# Mutating a minibinder against UniProt Q56419

The target is the protein with UniProt accession Q56419, possibly one domain of it.

Target sequence: MEGRTLEEVQEEVFKRHGVLVPKKELEDLAKALEEAGLLLTEKVEARLKEEEEKLKRERPMRLAGLSYPEGEREARAFLEAFRASYPGEGEEARVLLMPHLEPSRVPEVYGAALAALEKTPPPERIYLVGVAHRPLKEKAAALPVPFQTPFGPALPDLPALQALDALLPFELFNTPLAFREEHSLELPLFFLKGRFPEARVLPLLVARRSPELGEALKVVLRDFPGLLVLAVDLSHVGPRFGDTPLTRTLAEEARRRDLGFLERLAEGEPEAALAFLGANPTRIDGVEVVASLLPLLRERKGKVLAHRLDLEAPTLSAVGAGTLVL

Starting binder sequence: SMEEKIRELAEKLAKLAQELAELAAQGEDPEELEKKMEEFIRVVLELHELDKEKNNPEAEYWLEMTIELVWEFLDAFREGNVEDAVELLMYIAEAAEFLAEALS

A model of the two together, with the target as the first chain:
Amino acid sequence: MEGRTLEEVQEEVFKRHGVLVPKKELEDLAKALEEAGLLLTEKVEARLKEEEEKLKRERPMRLAGLSYPEGEREARAFLEAFRASYPGEGEEARVLLMPHLEPSRVPEVYGAALAALEKTPPPERIYLVGVAHRPLKEKAAALPVPFQTPFGPALPDLPALQALDALLPFELFNTPLAFREEHSLELPLFFLKGRFPEARVLPLLVARRSPELGEALKVVLRDFPGLLVLAVDLSHVGPRFGDTPLTRTLAEEARRRDLGFLERLAEGEPEAALAFLGANPTRIDGVEVVASLLPLLRERKGKVLAHRLDLEAPTLSAVGAGTLVL
Amino acid sequence: SMEEKIRELAEKLAKLAQELAELAAQGEDPEELEKKMEEFIRVVLELHELDKEKNNPEAEYWLEMTIELVWEFLDAFREGNVEDAVELLMYIAEAAEFLAEALS
């Protein structure tokens, strides 16, 4: 294995997974890093330190003008268009599962979330639980600062966050930089803040399964009631994710796995949902969130409002997205 | 075993990511930097081939994060964003270390 050339390894991986990294691209990358040298490393470290200090005060929008409109008027029209893309009625949610995939790719799934929010009394606060896409120092993290949105700042619920921190065996406020570009919070927050402009937010990330987080949240939610939002995507299939090229059969299997998982959650059986995935292995972007929050999901029945398996034709890959109310 | 193979590759990847950042910072040996970059990509592709380990959920999480970070690293470079690429090497090293730890 160590004696194989890069070309030999790439051919084997391509045959099995359809993934290539052209040699020219590797050479260009090596040249760019060589030319960058010591000054670039020092510049990156200084930038990260400066950004970390800023994140102790506020979290700015990163996706305005890219995934959603920057201006408030245009942002409100954007919400209306997404609601209209889902023709159904919502249901009241105590727990809402919604995606964090690029909104324009699954508009009716976000529309279903908006429909659920229409039926939900305005909460005092929202527990927004996303998936960390950067390493965290602990199993989970929070950032107790305002998150900017086109609808104004989403203010942190400091008393609830402090109560949560006090119940955990680790420091909750541990990795500010992990929030800097975290779309699993920013994209759902746009929709939540647009619908509940007065609600405070607990912005939470999960990296690794933390039973302690779920137990602590169950206690905090009794004293600080609110809406629990799981901002998670579903199946990740195809070469982009280390799998074989997507076929019609594999897409049908991914859809069945997503729906089987969601339906078991809707029956109030989160352990059965996780066991179902263990018997039908695939990458699901929310497993660690669900596994952490079992105490909040047990015996809570609800309904699957929407699902889409979003096809990425250029990569022969797909990502599942769903809306579930409990 | 498959877990031992993944752990060894993860440890190697973490070291390679750190060495790439250090060699880039020193700027002294372009031939060595190119060799390390080629080996880095080869190890990534081997890990990518083996990313179907399903018996250890924590290891699966870190393996998936490592692979995603590598693709972000290549995308940052393709967009001409070398500063972000260097930052992502730092994240890759950390994720690969956690992967190796999960399999210890």

All structures and outcomes here are computed predictions, and none has been confirmed by experiment.

## Step 1: Y61L/E72D/E87Y

The triple mutant Y61L/E72D/E87Y underperforms the starting design in silico by a wide margin. Originally, binder Y61 hydrogen-bonds to the backbone of target A132 and A207, binder E72 forms a salt bridge with target R134, and binder E87 pairs with target R47 and R180.

The model cannot place the mutant reliably, so its contacts are unknown. Disturbing the acids that face these arginines is a plausible cause, but so is losing the tyrosine at position 61. The starting design remains the incumbent, the best so far.

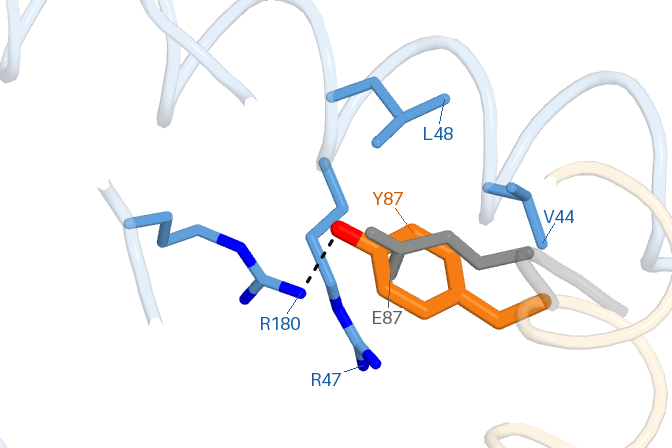
E87Y beside target V44, R47, L48 and R180, with the old side chain in gray, the new one in orange and target residues in blue. These views use one predicted model apiece and draw its polar contacts as dashes; the text counts only contacts that most of the models share.

## Step 2: W62Q/V82I

W62Q/V82I is predicted to be neutral, and the incumbent stays. Binder V82 touches target A32, while the larger isoleucine also reaches target L33 and L40. At binder position 62, glutamine keeps the tryptophan's contact with target R208 but loses target P135. A hydrophobic gain may offset a loss, or neither mutation may matter much.

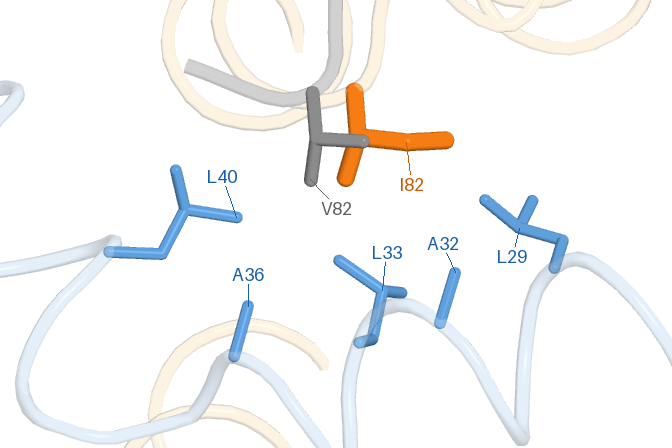
V82I with target L29, A32, L33, A36 and L40.

## Step 3: H48Y/D51T/K54M/F98M

H48Y/D51T/K54M/F98M outperforms the incumbent in silico and replaces it. Binder H48 lies against target H17 and G242. Tyrosine keeps these neighbours, adds target V13 and V19, and hydrogen-bonds to the backbone of target P239. Binder T51 bonds to the backbone of target G242, which the aspartate only grazed.

Neither methionine makes a lasting contact, although binder F98 had rested on target P135. Tyrosine offers an appealing explanation, with a ring for the valines and a hydroxyl for the backbone, but its share of the gain is not isolated.

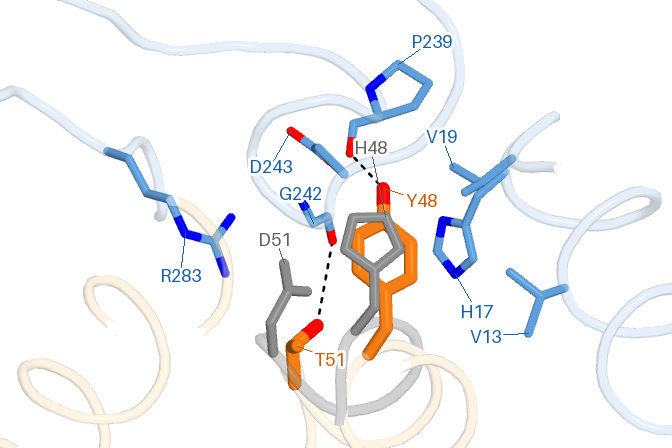
H48Y and D51T among target V13, H17, V19, P239, G242, D243 and R283.

## Step 4: R42K/E72Q/D75E

By the model, R42K/E72Q/D75E is less likely to bind than the incumbent, and it is dropped. Binder K42 loses the arginine's contacts with target T5 and L6. Binder Q72 hydrogen-bonds to target R134 where glutamate made a salt bridge, and binder E75 fails to keep the aspartate's bridge to target R240.

Each swap looks conservative, yet ion pairs depend on both charge and reach, which may account for the loss.

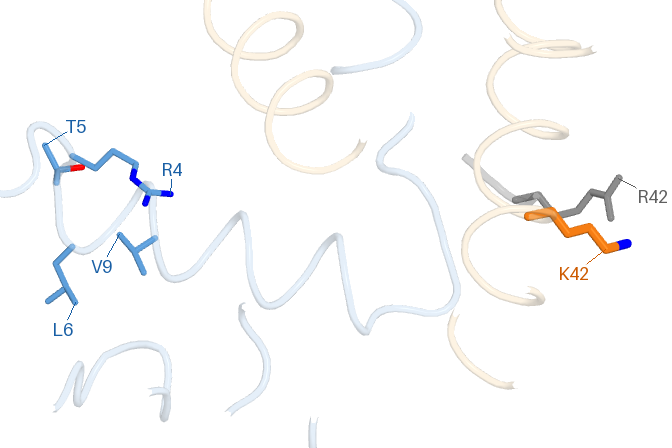
R42K near target R4, T5, L6 and V9.

## Step 5: A25S/L88K

A25S/L88K is predicted to be deleterious and is not kept. Binder A25 only brushes target L38, whereas serine hydrogen-bonds along the target backbone from L38 to T41. Binder K88 pairs with target E181 but also brings a positive charge close to target R134, which the leucine hardly met.

Elsewhere, binder I41 loses target V21 and L26, and binder E38 loses its bridge to target K23. Those losses or the charge repulsion may outweigh the new polar contacts.

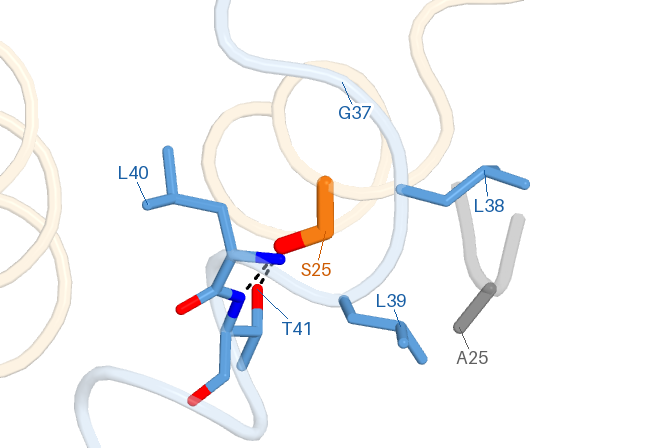
A25S beside target G37 to T41, with the old binder laid onto the new pose.

## Step 6: M37L/T51D/M98R

M37L/T51D/M98R is predicted to be beneficial and becomes the incumbent. Binder L37 keeps the methionine's contact with target L29 and adds target A30, a nonpolar surface suited to leucine. Binder R98 reaches the backbone of target L136 with a hydrogen bond, despite lying near the like-charged target R208.

Restoring binder D51 removes the threonine's bond to target G242, but binder K52 now bonds there. Threonine thus appears dispensable, though the gain cannot be assigned to any one mutation.

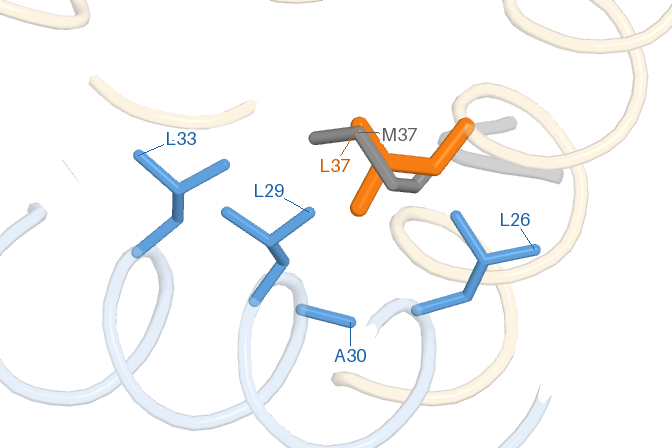
M37L against target L26, L29, A30 and L33.

## Step 7: E60D

E60D makes no appreciable difference in silico, so the incumbent keeps its glutamate. Both acids rest against target T282, suggesting that this contact tolerates a shorter side chain.

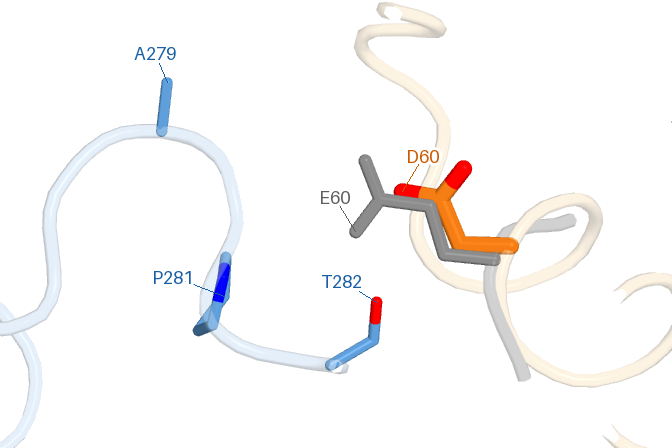
E60D with target A279, P281 and T282.

## Step 8: K52R

With K52R, the design is about as likely to bind as before, by the model, and the incumbent stands. The backbone hydrogen bond shifts from target G242 to target F241, and the arginine sits near the positive charge of target R283. This looks like an exchange of similar interactions.

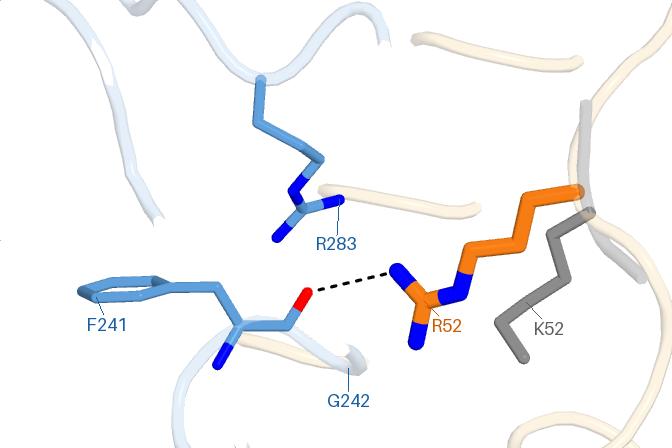
K52R beside target F241, G242 and R283.

## Step 9: E34Y

E34Y is predicted to be neutral and is set aside. Binder E34 lies close to another acid, target E27. Tyrosine removes that pairing and spreads over target L26, E27 and A30. However, binder E38 loses its salt bridge to target K23, among other shifts that may cancel any local benefit.

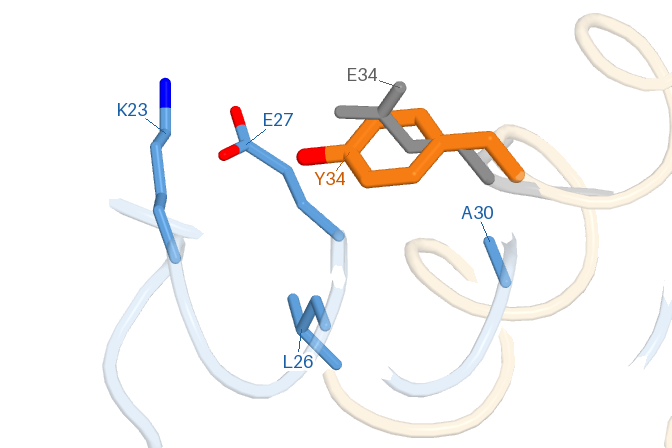
E34Y with target K23, L26, E27 and A30.

## Step 10: A25G

A25G slightly outperforms the incumbent in silico and is carried forward. In the incumbent's structure, binder A25 touches target T41. Glycine instead forms backbone-to-backbone hydrogen bonds with target L38 and L39, perhaps because removing the methyl group lets the chains approach.

Serine made such bonds too, in a variant that fared worse and also carried L88K, so the bonds alone do not guarantee a gain.

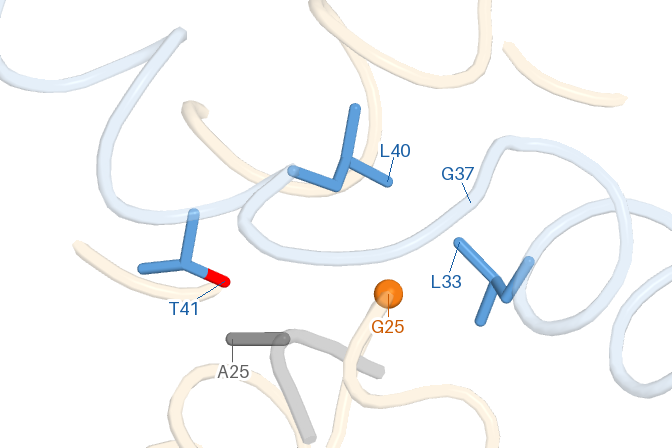
A25G near target L33, G37, L40 and T41.

## Step 11: K52R/E64Q

The model finds K52R/E64Q slightly more likely to bind, making it the new incumbent. Binder K52 only skims target G242 and R283 in the preceding structure, while arginine lies against target G242 and bonds to its backbone. Binder Q64 exchanges the glutamate's contact with target R283 for a hydrogen bond to the backbone of target F241.

Unlike a carboxylate, an amide can donate a hydrogen bond to a backbone carbonyl. Since K52R alone was neutral on an earlier incumbent, the small gain may come from E64Q or from the combination.

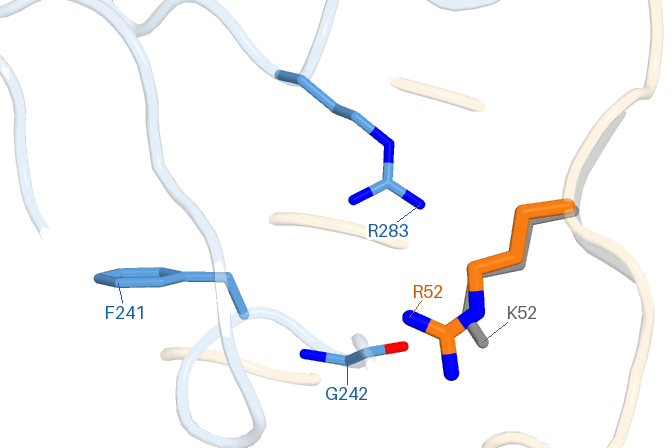
K52R with target F241, G242 and R283.

## Step 12: S104D

S104D performs on a par with the incumbent in silico and is not adopted. Neither residue at the binder's C-terminus holds a contact with the target, which fits the lack of effect.

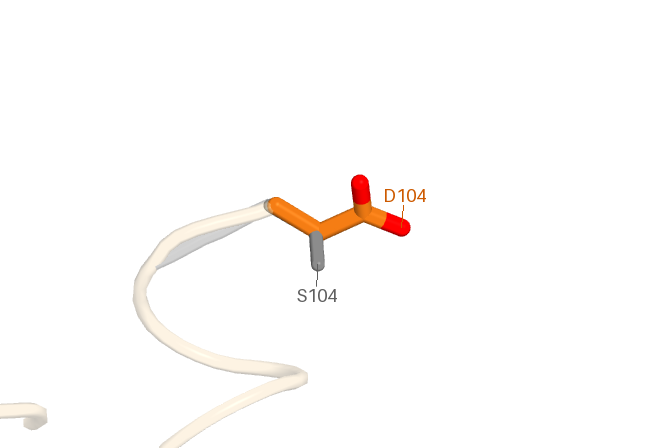
S104D, with no target residue near enough to draw.

## Step 13: I67S

I67S underperforms in silico, so isoleucine stays. Binder I67 presses against target F241 and G242. Serine replaces that packing with a hydrogen bond to the backbone of target G242, and binder Y48 loses its packing against target H17.

This mutation stands alone, so the predicted loss belongs to it. A small polar side chain probably cannot replace a hydrophobic one beside the target's phenylalanine.

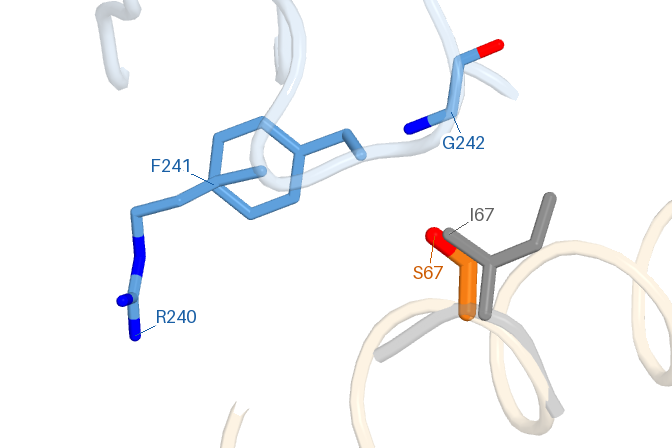
I67S beside target R240, F241 and G242.

## Step 14: E34K/D84K

The double charge reversal E34K/D84K is predicted to be neutral, leaving the incumbent in place. Binder K34 escapes the repulsion from target E27 but touches target A30 without forming a salt bridge. Binder D84 has no stable partner, whereas lysine pairs with target E181 while approaching target R134 and R180. Attraction and repulsion may balance in this mixed patch.

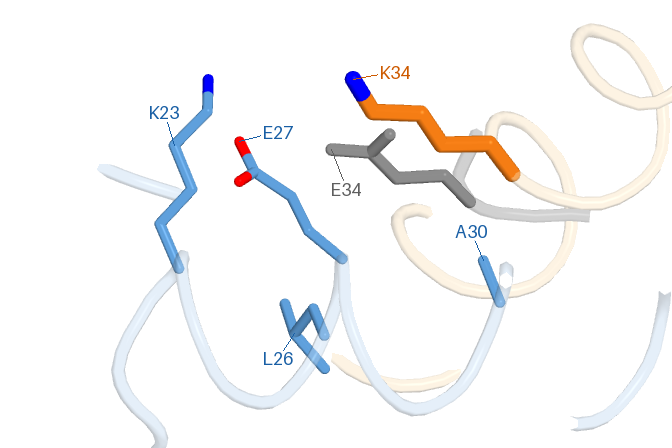
E34K with target K23, L26, E27 and A30.

## Step 15: D84K

D84K alone matches the incumbent in silico and is not retained. The lysine again bridges to target E181 close to target R134 and R180. Comparison with the previous step implies that E34K contributes little, in line with the neutral tyrosine at that position.

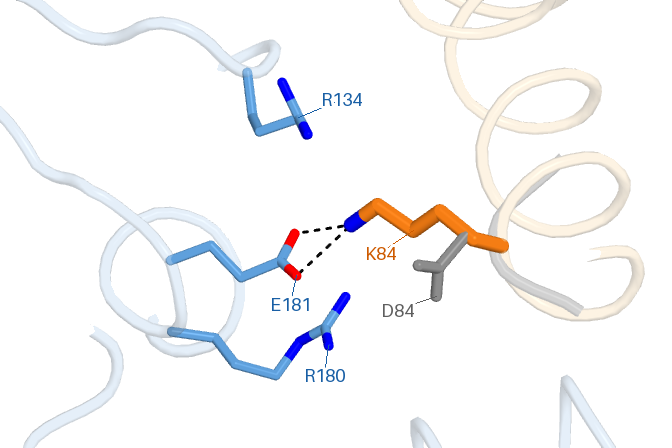
D84K among target R134, R180 and E181.

## Step 16: R42K

R42K leaves the modelled likelihood of binding about the same, and the incumbent holds. Here lysine preserves the arginine's contacts with target T5, L6 and V9 and adds a hydrogen bond to the backbone of target R4.

This points toward E72Q or D75E as the problem in step 4. The inference is tentative, because the background differs and lysine lost its contacts there.

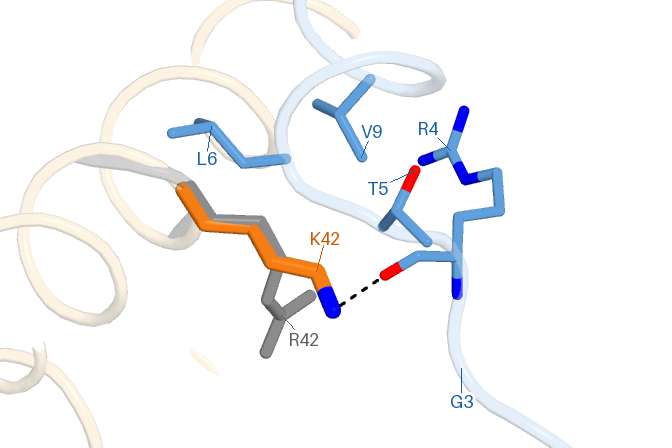
R42K beside target G3, R4, T5, L6 and V9.

## The final design

The best design is the incumbent from step 11, which far outperforms the start in silico and has a confidently predicted interface. Relative to the start, it carries A25G/M37L/H48Y/K52R/K54M/E64Q/F98R.

Final binder sequence: SMEEKIRELAEKLAKLAQELAELAGQGEDPEELEKKLEEFIRVVLELYELDREMNNPEAEYWLQMTIELVWEFLDAFREGNVEDAVELLMYIAEAAERLAEALS

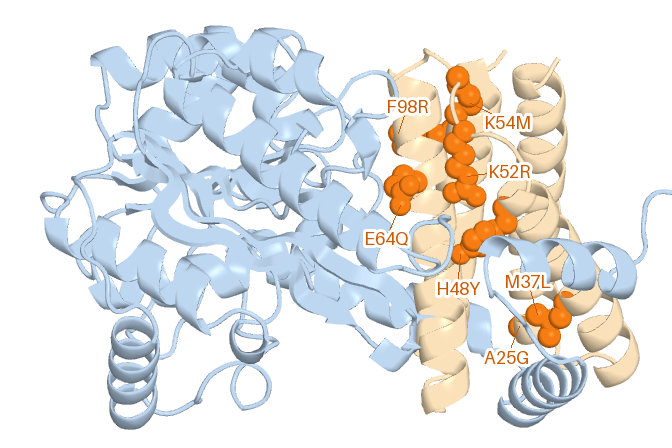
The final complex, with the target in pale blue, the binder in pale orange and side chains that differ from the start as orange spheres.

## What this target wants from a binder

Around the target loop from P239 to G242, the predictions favor bulky packing combined with hydrogen bonds to the backbone. The binder supplies these through aromatic Y48 and W71, hydrophobic I67, and the donors R52 and Q64. The evidence is most direct for position 67, since the mutations at 48, 52 and 64 were kept in groups and 71 was never varied.

Along the target helix bearing L26, L29 and A30, the favored design presents nonpolar side chains at binder positions 33, 37 and 41. Glycine at binder position 25 is slightly preferred over alanine beside the following target loop. Binder Y61 lies against target A207 and R208, and binder R98 reaches the backbone of target L136.

The predictions also favor keeping binder E72, D75 and E87 opposite target R134, R240 and R180, respectively, although these acids were changed only in combinations. The substitutions tried at binder positions 34, 60, 84 and 104 offer little. By the model, the things to avoid are a small polar residue at binder position 67, the A25S/L88K pair, and combined changes that disturb binder Y61 or the acids facing the target's arginines.